Designing a small binder against serine acetyltransferase

A mostly greasy protein surface offers plenty to bury but little to fix a partner's orientation, because one leucine looks much like another. That was the problem at this site on serine acetyltransferase from Rhodopirellula sp. SM50, where nonpolar side chains from helices and loops lay among a few polar groups. Every structure and binding effect described here was predicted by computer, and none was measured.

Target sequence: MSPPLMLYRLGNTLHRLGVPLVPKCITWTNRLLFACMIPSSAVLGRRVTLGYWALGIVIHKDAVLGDDCWIMQNVTIGRKSGEQGVPKLGRNVAVGAGAVILGNIELGDHCVVGANSVVNRSFPACSVIAGVPAKLIRELPAGQTQSHYRER

Starting binder, 68 residues: HDEDSLSSELLFRILALAFIAAYKVVTDKERREQIFEAVARNVKEQMSPEAAERFIEILYAEKERLQQ

The binder initially faced the target with two helices. L11, L15, A18, A22 and V25 on the first, and V26 just beyond it, met nonpolar residues, while the second lay along target M1, R9, L10, T13, L17 and V19. A script chose the mutations, all in the binder, and each trial was compared with the parent, the best design up to that point.

Trial 1. A22F/N42D changed both helices. A22 had rested against target L14 and V22, while N42 had touched target R9 and hydrogen-bonded to T13. The pair was predicted to impair binding severely, and no reliable complex emerged. The ring may have been too large for alanine's place, or the carboxylate poorly suited to asparagine's, but the effects could not be separated.

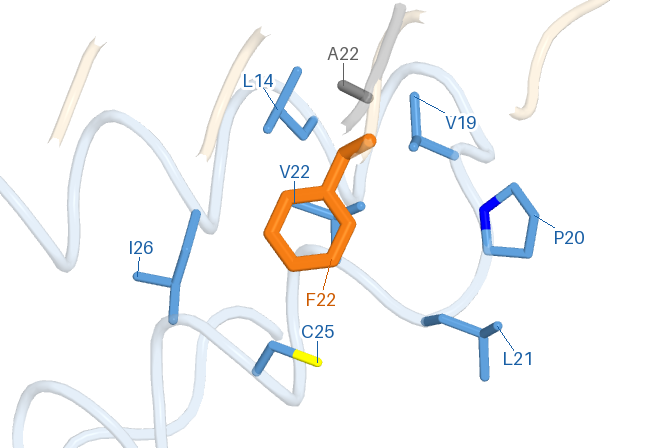
A22F overlaid on the parent's pose near target L14, V22 and I26, with the old side chain gray, the new one orange and the target blue. These views use one predicted model apiece and draw its polar contacts as dashes; some don't hold up in repeat predictions, and the text doesn't count them.

Trial 2. V25L lengthened a side chain near the end of the first helix, where valine had touched target P20. Predicted binding stayed about where it was, and the parent was kept. Leucine reached target L21 as well, and binder I14 settled against target T29, but these added contacts brought no clear benefit.

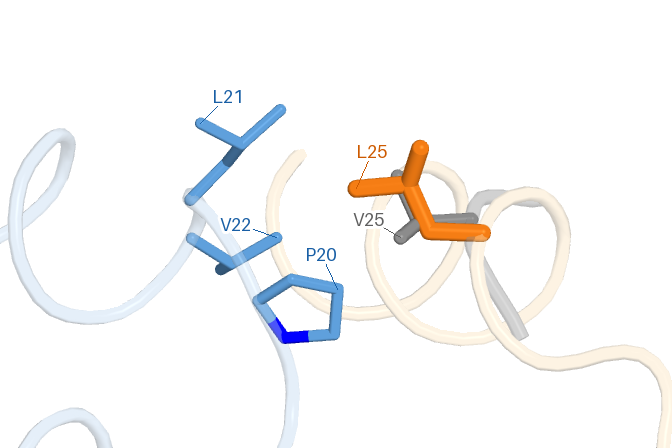
V25L beside target P20, L21 and V22.

Trial 3. N42W put an indole in place of the amide that had met target R9 and T13. The computed direction for binding was steeply downward. With no dependable pose to inspect, I could only infer that tryptophan was too bulky here, or that the amide's hydrogen bonding was missed.

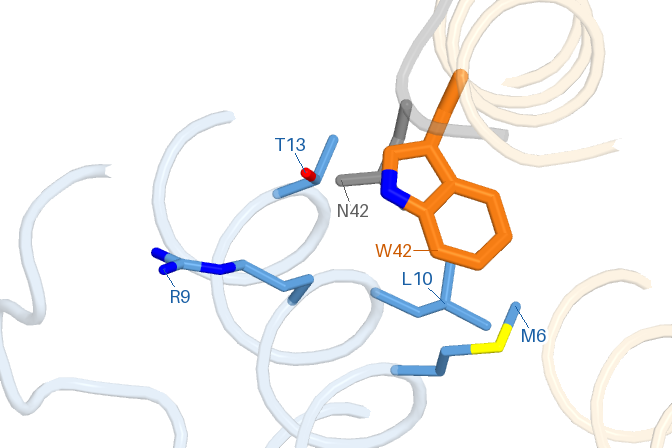
N42W among target M6, R9, L10 and T13.

Trial 4. L11M/Q34H replaced a first-helix leucine lying on target P3 and M6 and a second-helix glutamine that grazed target L17. Together they made little difference to predicted binding, and neither was kept. Methionine held leucine's contacts and added target L7, while histidine still only brushed L17. Both seemed to fill much the same roles as their predecessors.

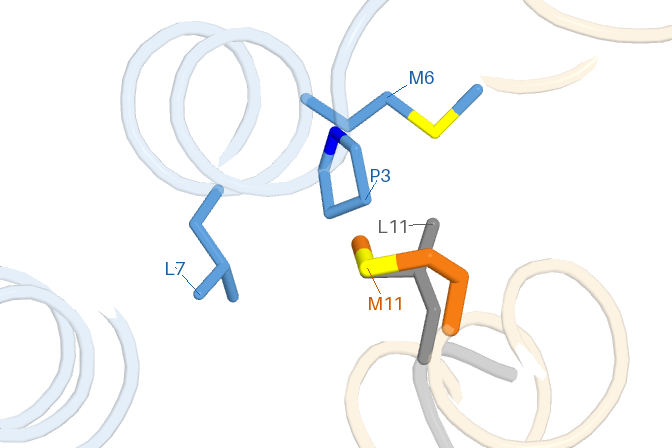
L11M beside target P3, M6 and L7.

Trial 5. A38F enlarged a second-helix alanine that had been in faint contact with target T13 and L17. Predicted binding fell sharply, and the binder had no convincing placement. Sparse contact evidently need not mean spare room: the helix may have passed too close to the target to admit a ring.

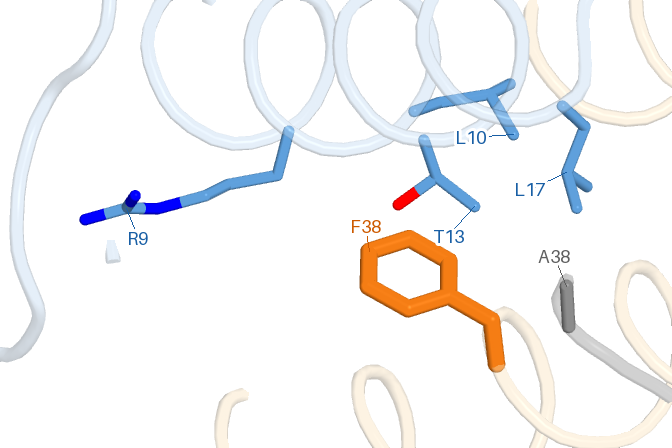
A38F near target R9, L10, T13 and L17.

Trial 6. Q46Y introduced an aromatic residue at the end of the second helix, where glutamine had leaned on target M1 and R9. Modelled binding moved in neither direction to speak of, so the parent stood. Tyrosine touched the same residues, suggesting that a ring fitted but gained nothing in this arrangement.

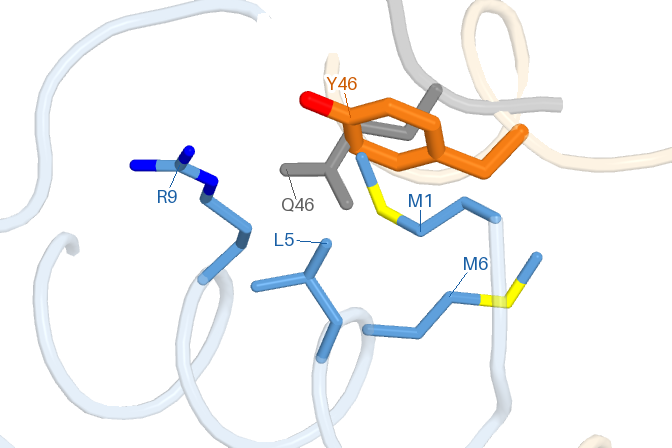
Q46Y with target M1, L5, M6 and R9.

Trial 7. I14S/A38R altered two lightly engaged residues, I14 near target L7, T29 and L33, and A38 near target T13 and L17. The combination was predicted to weaken binding greatly, and it gave no trustworthy complex. Serine removed nonpolar surface, while arginine added bulk and charge where phenylalanine had already fared badly. Either could have been responsible.

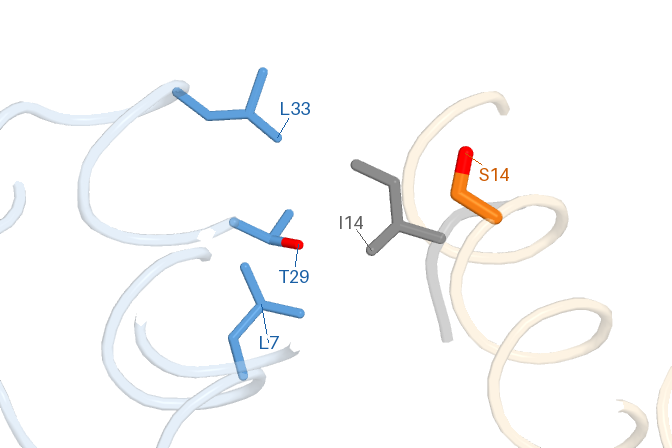
I14S overlaid on the parent's pose near target L7, T29 and L33.

Trial 8. A18N/A38M replaced the first-helix alanine against target I26 and the alanine skimming target T13 and L17. Predicted binding went down, though less drastically than in the previous trial, and the pose was uncertain. An amide among nonpolar groups might have been costly, as might a longer side chain at 38, but neither was isolated.

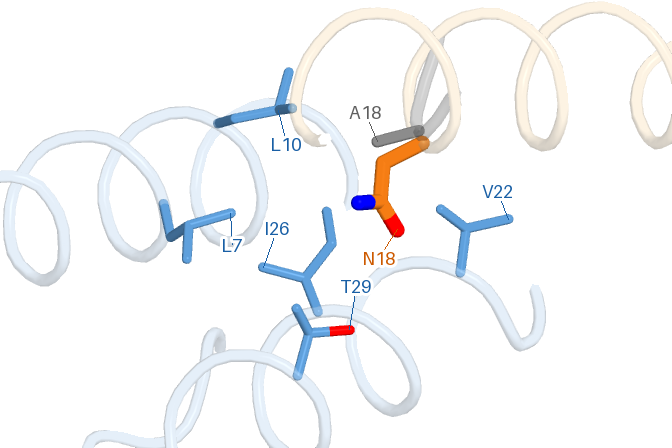
A18N near target L10, V22 and I26.

Trial 9. A22S/V25L combined a serine at the position facing target L14 and V22 with a leucine at the one facing target P20. The computed direction for binding was strongly upward, and this became the parent. L25 touched target P20 and L21, and binder I14 met target T29, just as with V25L alone. That pointed to serine, alone or together with leucine, as the difference. Yet S22 only brushed target L14, V19 and V22, so its contacts did not explain the gain.

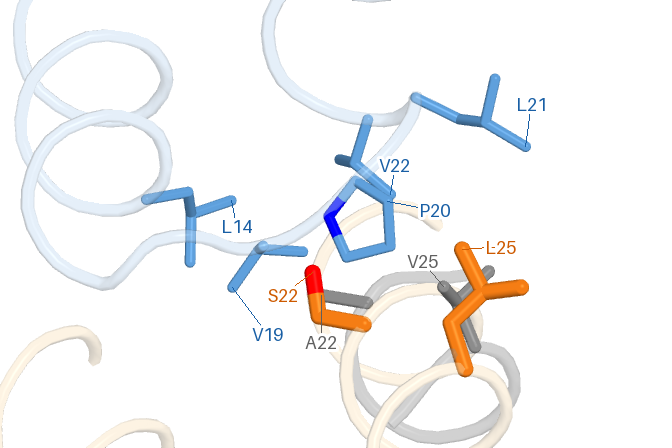
A22S/V25L with target L14, V19, P20, L21 and V22.

Trial 10. M47F changed the loop residue after the second helix, which had lain against target M6. The mutation was predicted to improve binding, and it was carried forward. Curiously, the ring made no lasting contact with the target. Binder L15 now met target M6, Q34 met L17, and I35 met L14. Meanwhile, binder V39 left target L10, Q46 left R9, and N42 lost a hydrogen bond to the R9 backbone. The benefit appeared indirect, perhaps from a change in how the helices sat.

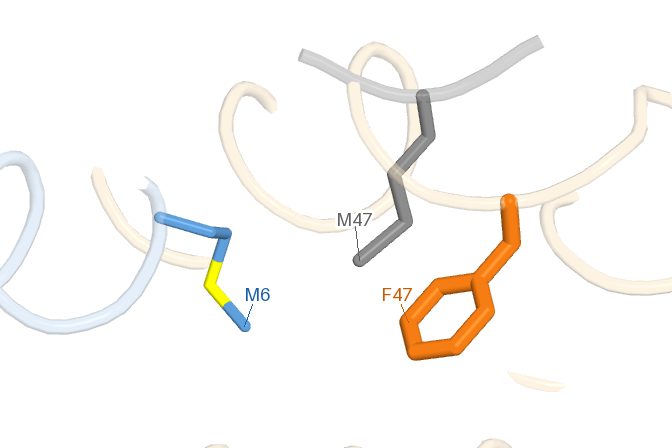
M47F near target M6.

Trial 11. I14K put a charge on the first helix, where isoleucine now rested on target T29. Predicted binding dropped a long way, leaving no credible pose. With target L7 and L33 nearby, the ammonium group probably faced poorly solvated surroundings. This and the earlier serine variant were both consistent with a need for a nonpolar residue.

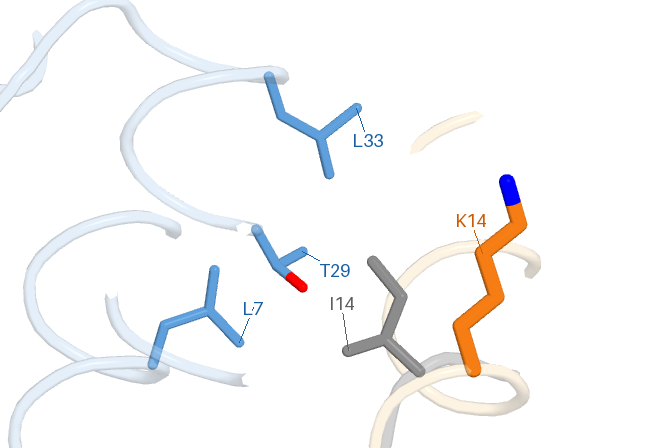
I14K near target L7, T29 and L33.

Trial 12. R31M replaced a second-helix arginine that hydrogen-bonded to the backbone of target L17 and G18. The direction for modelled binding was downward. Methionine merely grazed those residues, and binder Q46 also lost its hydrogen bond to the target M1 backbone. The likely cost was the missing donor, since a thioether cannot satisfy backbone carbonyls.

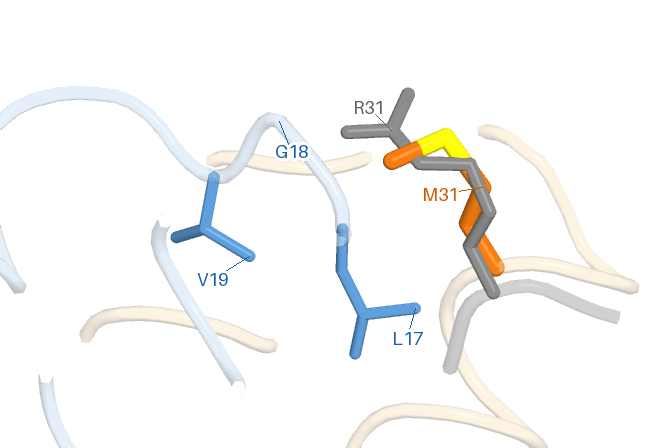
R31M beside target L17, G18 and V19.

Trial 13. Q46F replaced the glutamine that now touched target M6 and hydrogen-bonded to the backbone of target M1. It was predicted to strengthen binding, and the variant became the parent. The ring lay on target P3 and M6, and binder V39 regained target L10. Nonpolar burial apparently outweighed the lost hydrogen bond. Tyrosine had been neutral here, but in a different parent, so its hydroxyl could not be singled out as the reason.

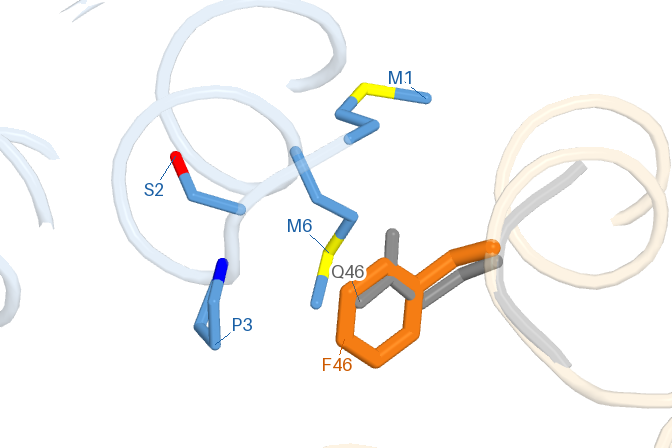
Q46F with target M1, S2, P3 and M6.

Trial 14. E45L made the neighboring position nonpolar, where glutamate had scarcely reached target M1. Predicted binding went down steeply, and no well-defined complex remained. So slight a contact did not account for this. The charge may have helped the binder's own helix or its orientation.

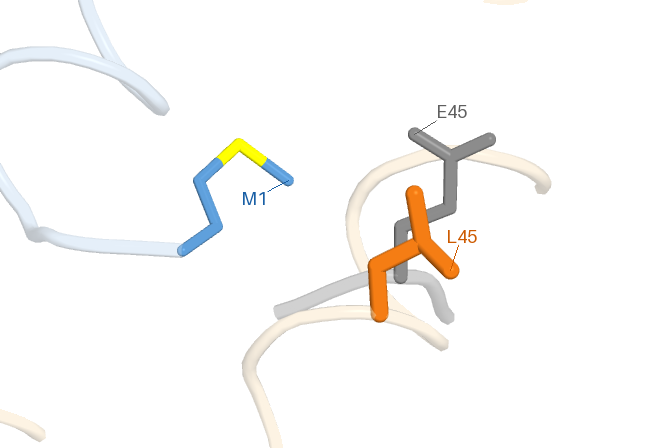
E45L overlaid on the parent's pose near target M1.

Trial 15. S22F exchanged the serine, by now resting on target V19, for a large aromatic residue. The computed direction for binding was sharply downward, with no secure pose. Phenylalanine had now fared badly here both alone and in a pair, suggesting that the space beside target L14, V19 and V22 suited only a small side chain.

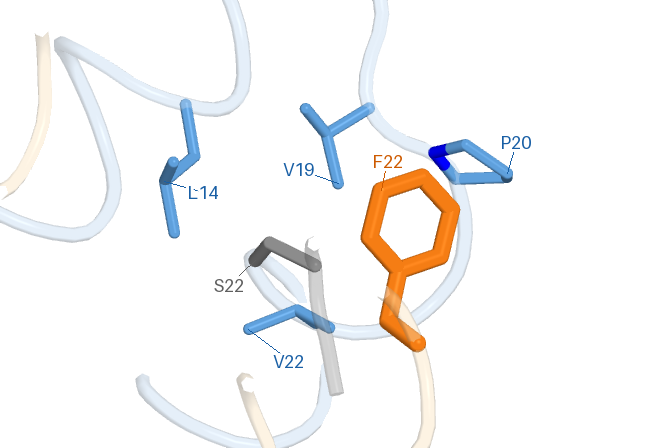
S22F among target L14, V19, P20 and V22.

Trial 16. R31K substituted another cation for the arginine bonded to the backbone of target L17 and G18. It left computed binding much the same, and arginine was retained. Lysine kept the hydrogen bond to L17, though not to G18. Set beside methionine, this suggested that a positively charged donor mattered more than the guanidinium itself.

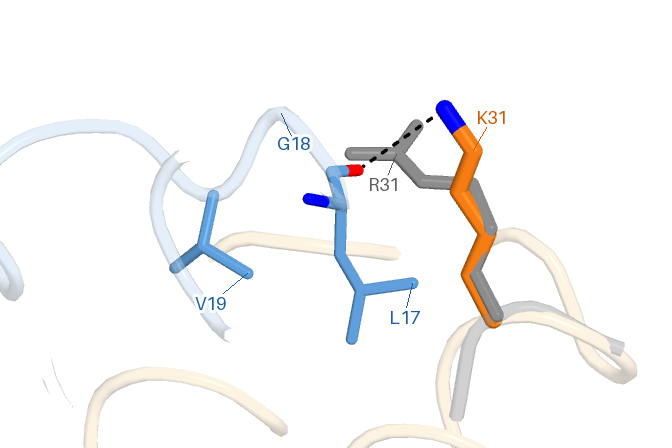
R31K beside target L17, G18 and V19.

Trial 17. A18M extended an alanine that now only lightly touched target L10, V22 and I26. Predicted binding held roughly steady, and the parent was unchanged. Methionine nestled against target V22, C25 and I26, but binder S22 lost target V19. There seemed to be room for a flexible nonpolar chain, with one contact perhaps offsetting another.

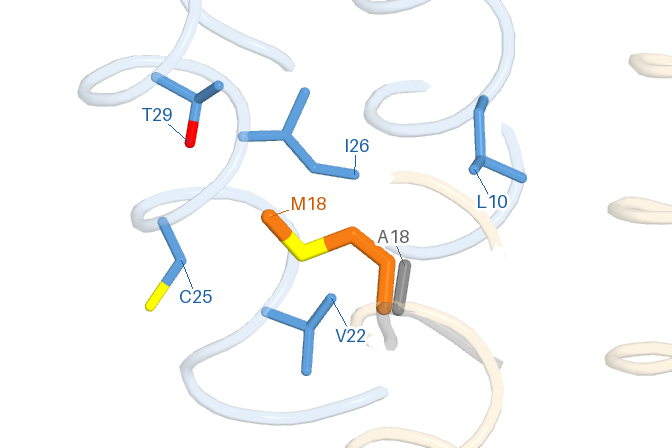
A18M near target L10, V22, C25 and I26.

Trial 18. L11F/E45Q replaced the leucine on target P3 and M6 and the glutamate at the fringe of target M1. Modelled binding headed far downward, and the binder could not be placed reliably. A rigid ring may have crowded a spot that had accepted methionine. However, both substitutions at 45 removed its charge and both variants suffered, so phenylalanine could not be assigned the blame.

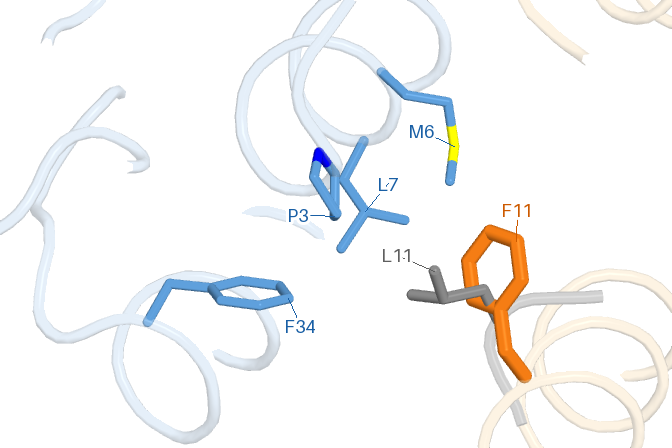
L11F overlaid on the parent's pose near target P3, M6, L7 and F34.

The best design was the one from trial 13, carrying A22S/V25L/Q46F/M47F. Its predicted binding was far better than that of the start, and its interface was modelled with confidence.

Final sequence: HDEDSLSSELLFRILALAFIASYKLVTDKERREQIFEAVARNVKEFFSPEAAERFIEILYAEKERLQQ

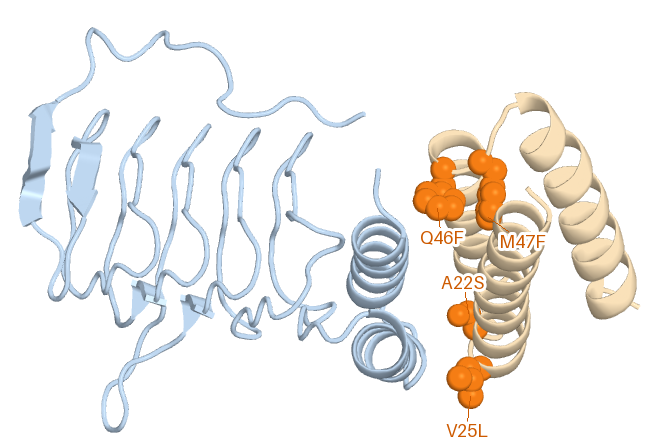
The final complex, with the target pale blue, the binder pale orange and the side chains that differ from the start shown as orange spheres.

Overall, the predictions favored a nonpolar binder face with bulk in selected places. L11, L15 and F46 covered the target's P3/M6 patch, I14 met target T29, and I35 and V39 met target L14, V19 and L10. Binder L25 and V26 lay on the target loop from V19 to L21. Phenylalanine at 47 helped without steady contact, and alanine or methionine served at 18.

The favored design kept positions 22 and 38 small, with serine and alanine. It also kept polar anchors to the target backbone: arginine at 31 reaching L17 and G18, for which lysine was an adequate substitute, and asparagine at 42 reaching M6. The predictions argued against large rings at 22, 38 and 42, lysine at 14, losing the donor at 31, and replacing the glutamate at 45, however little it appeared to touch.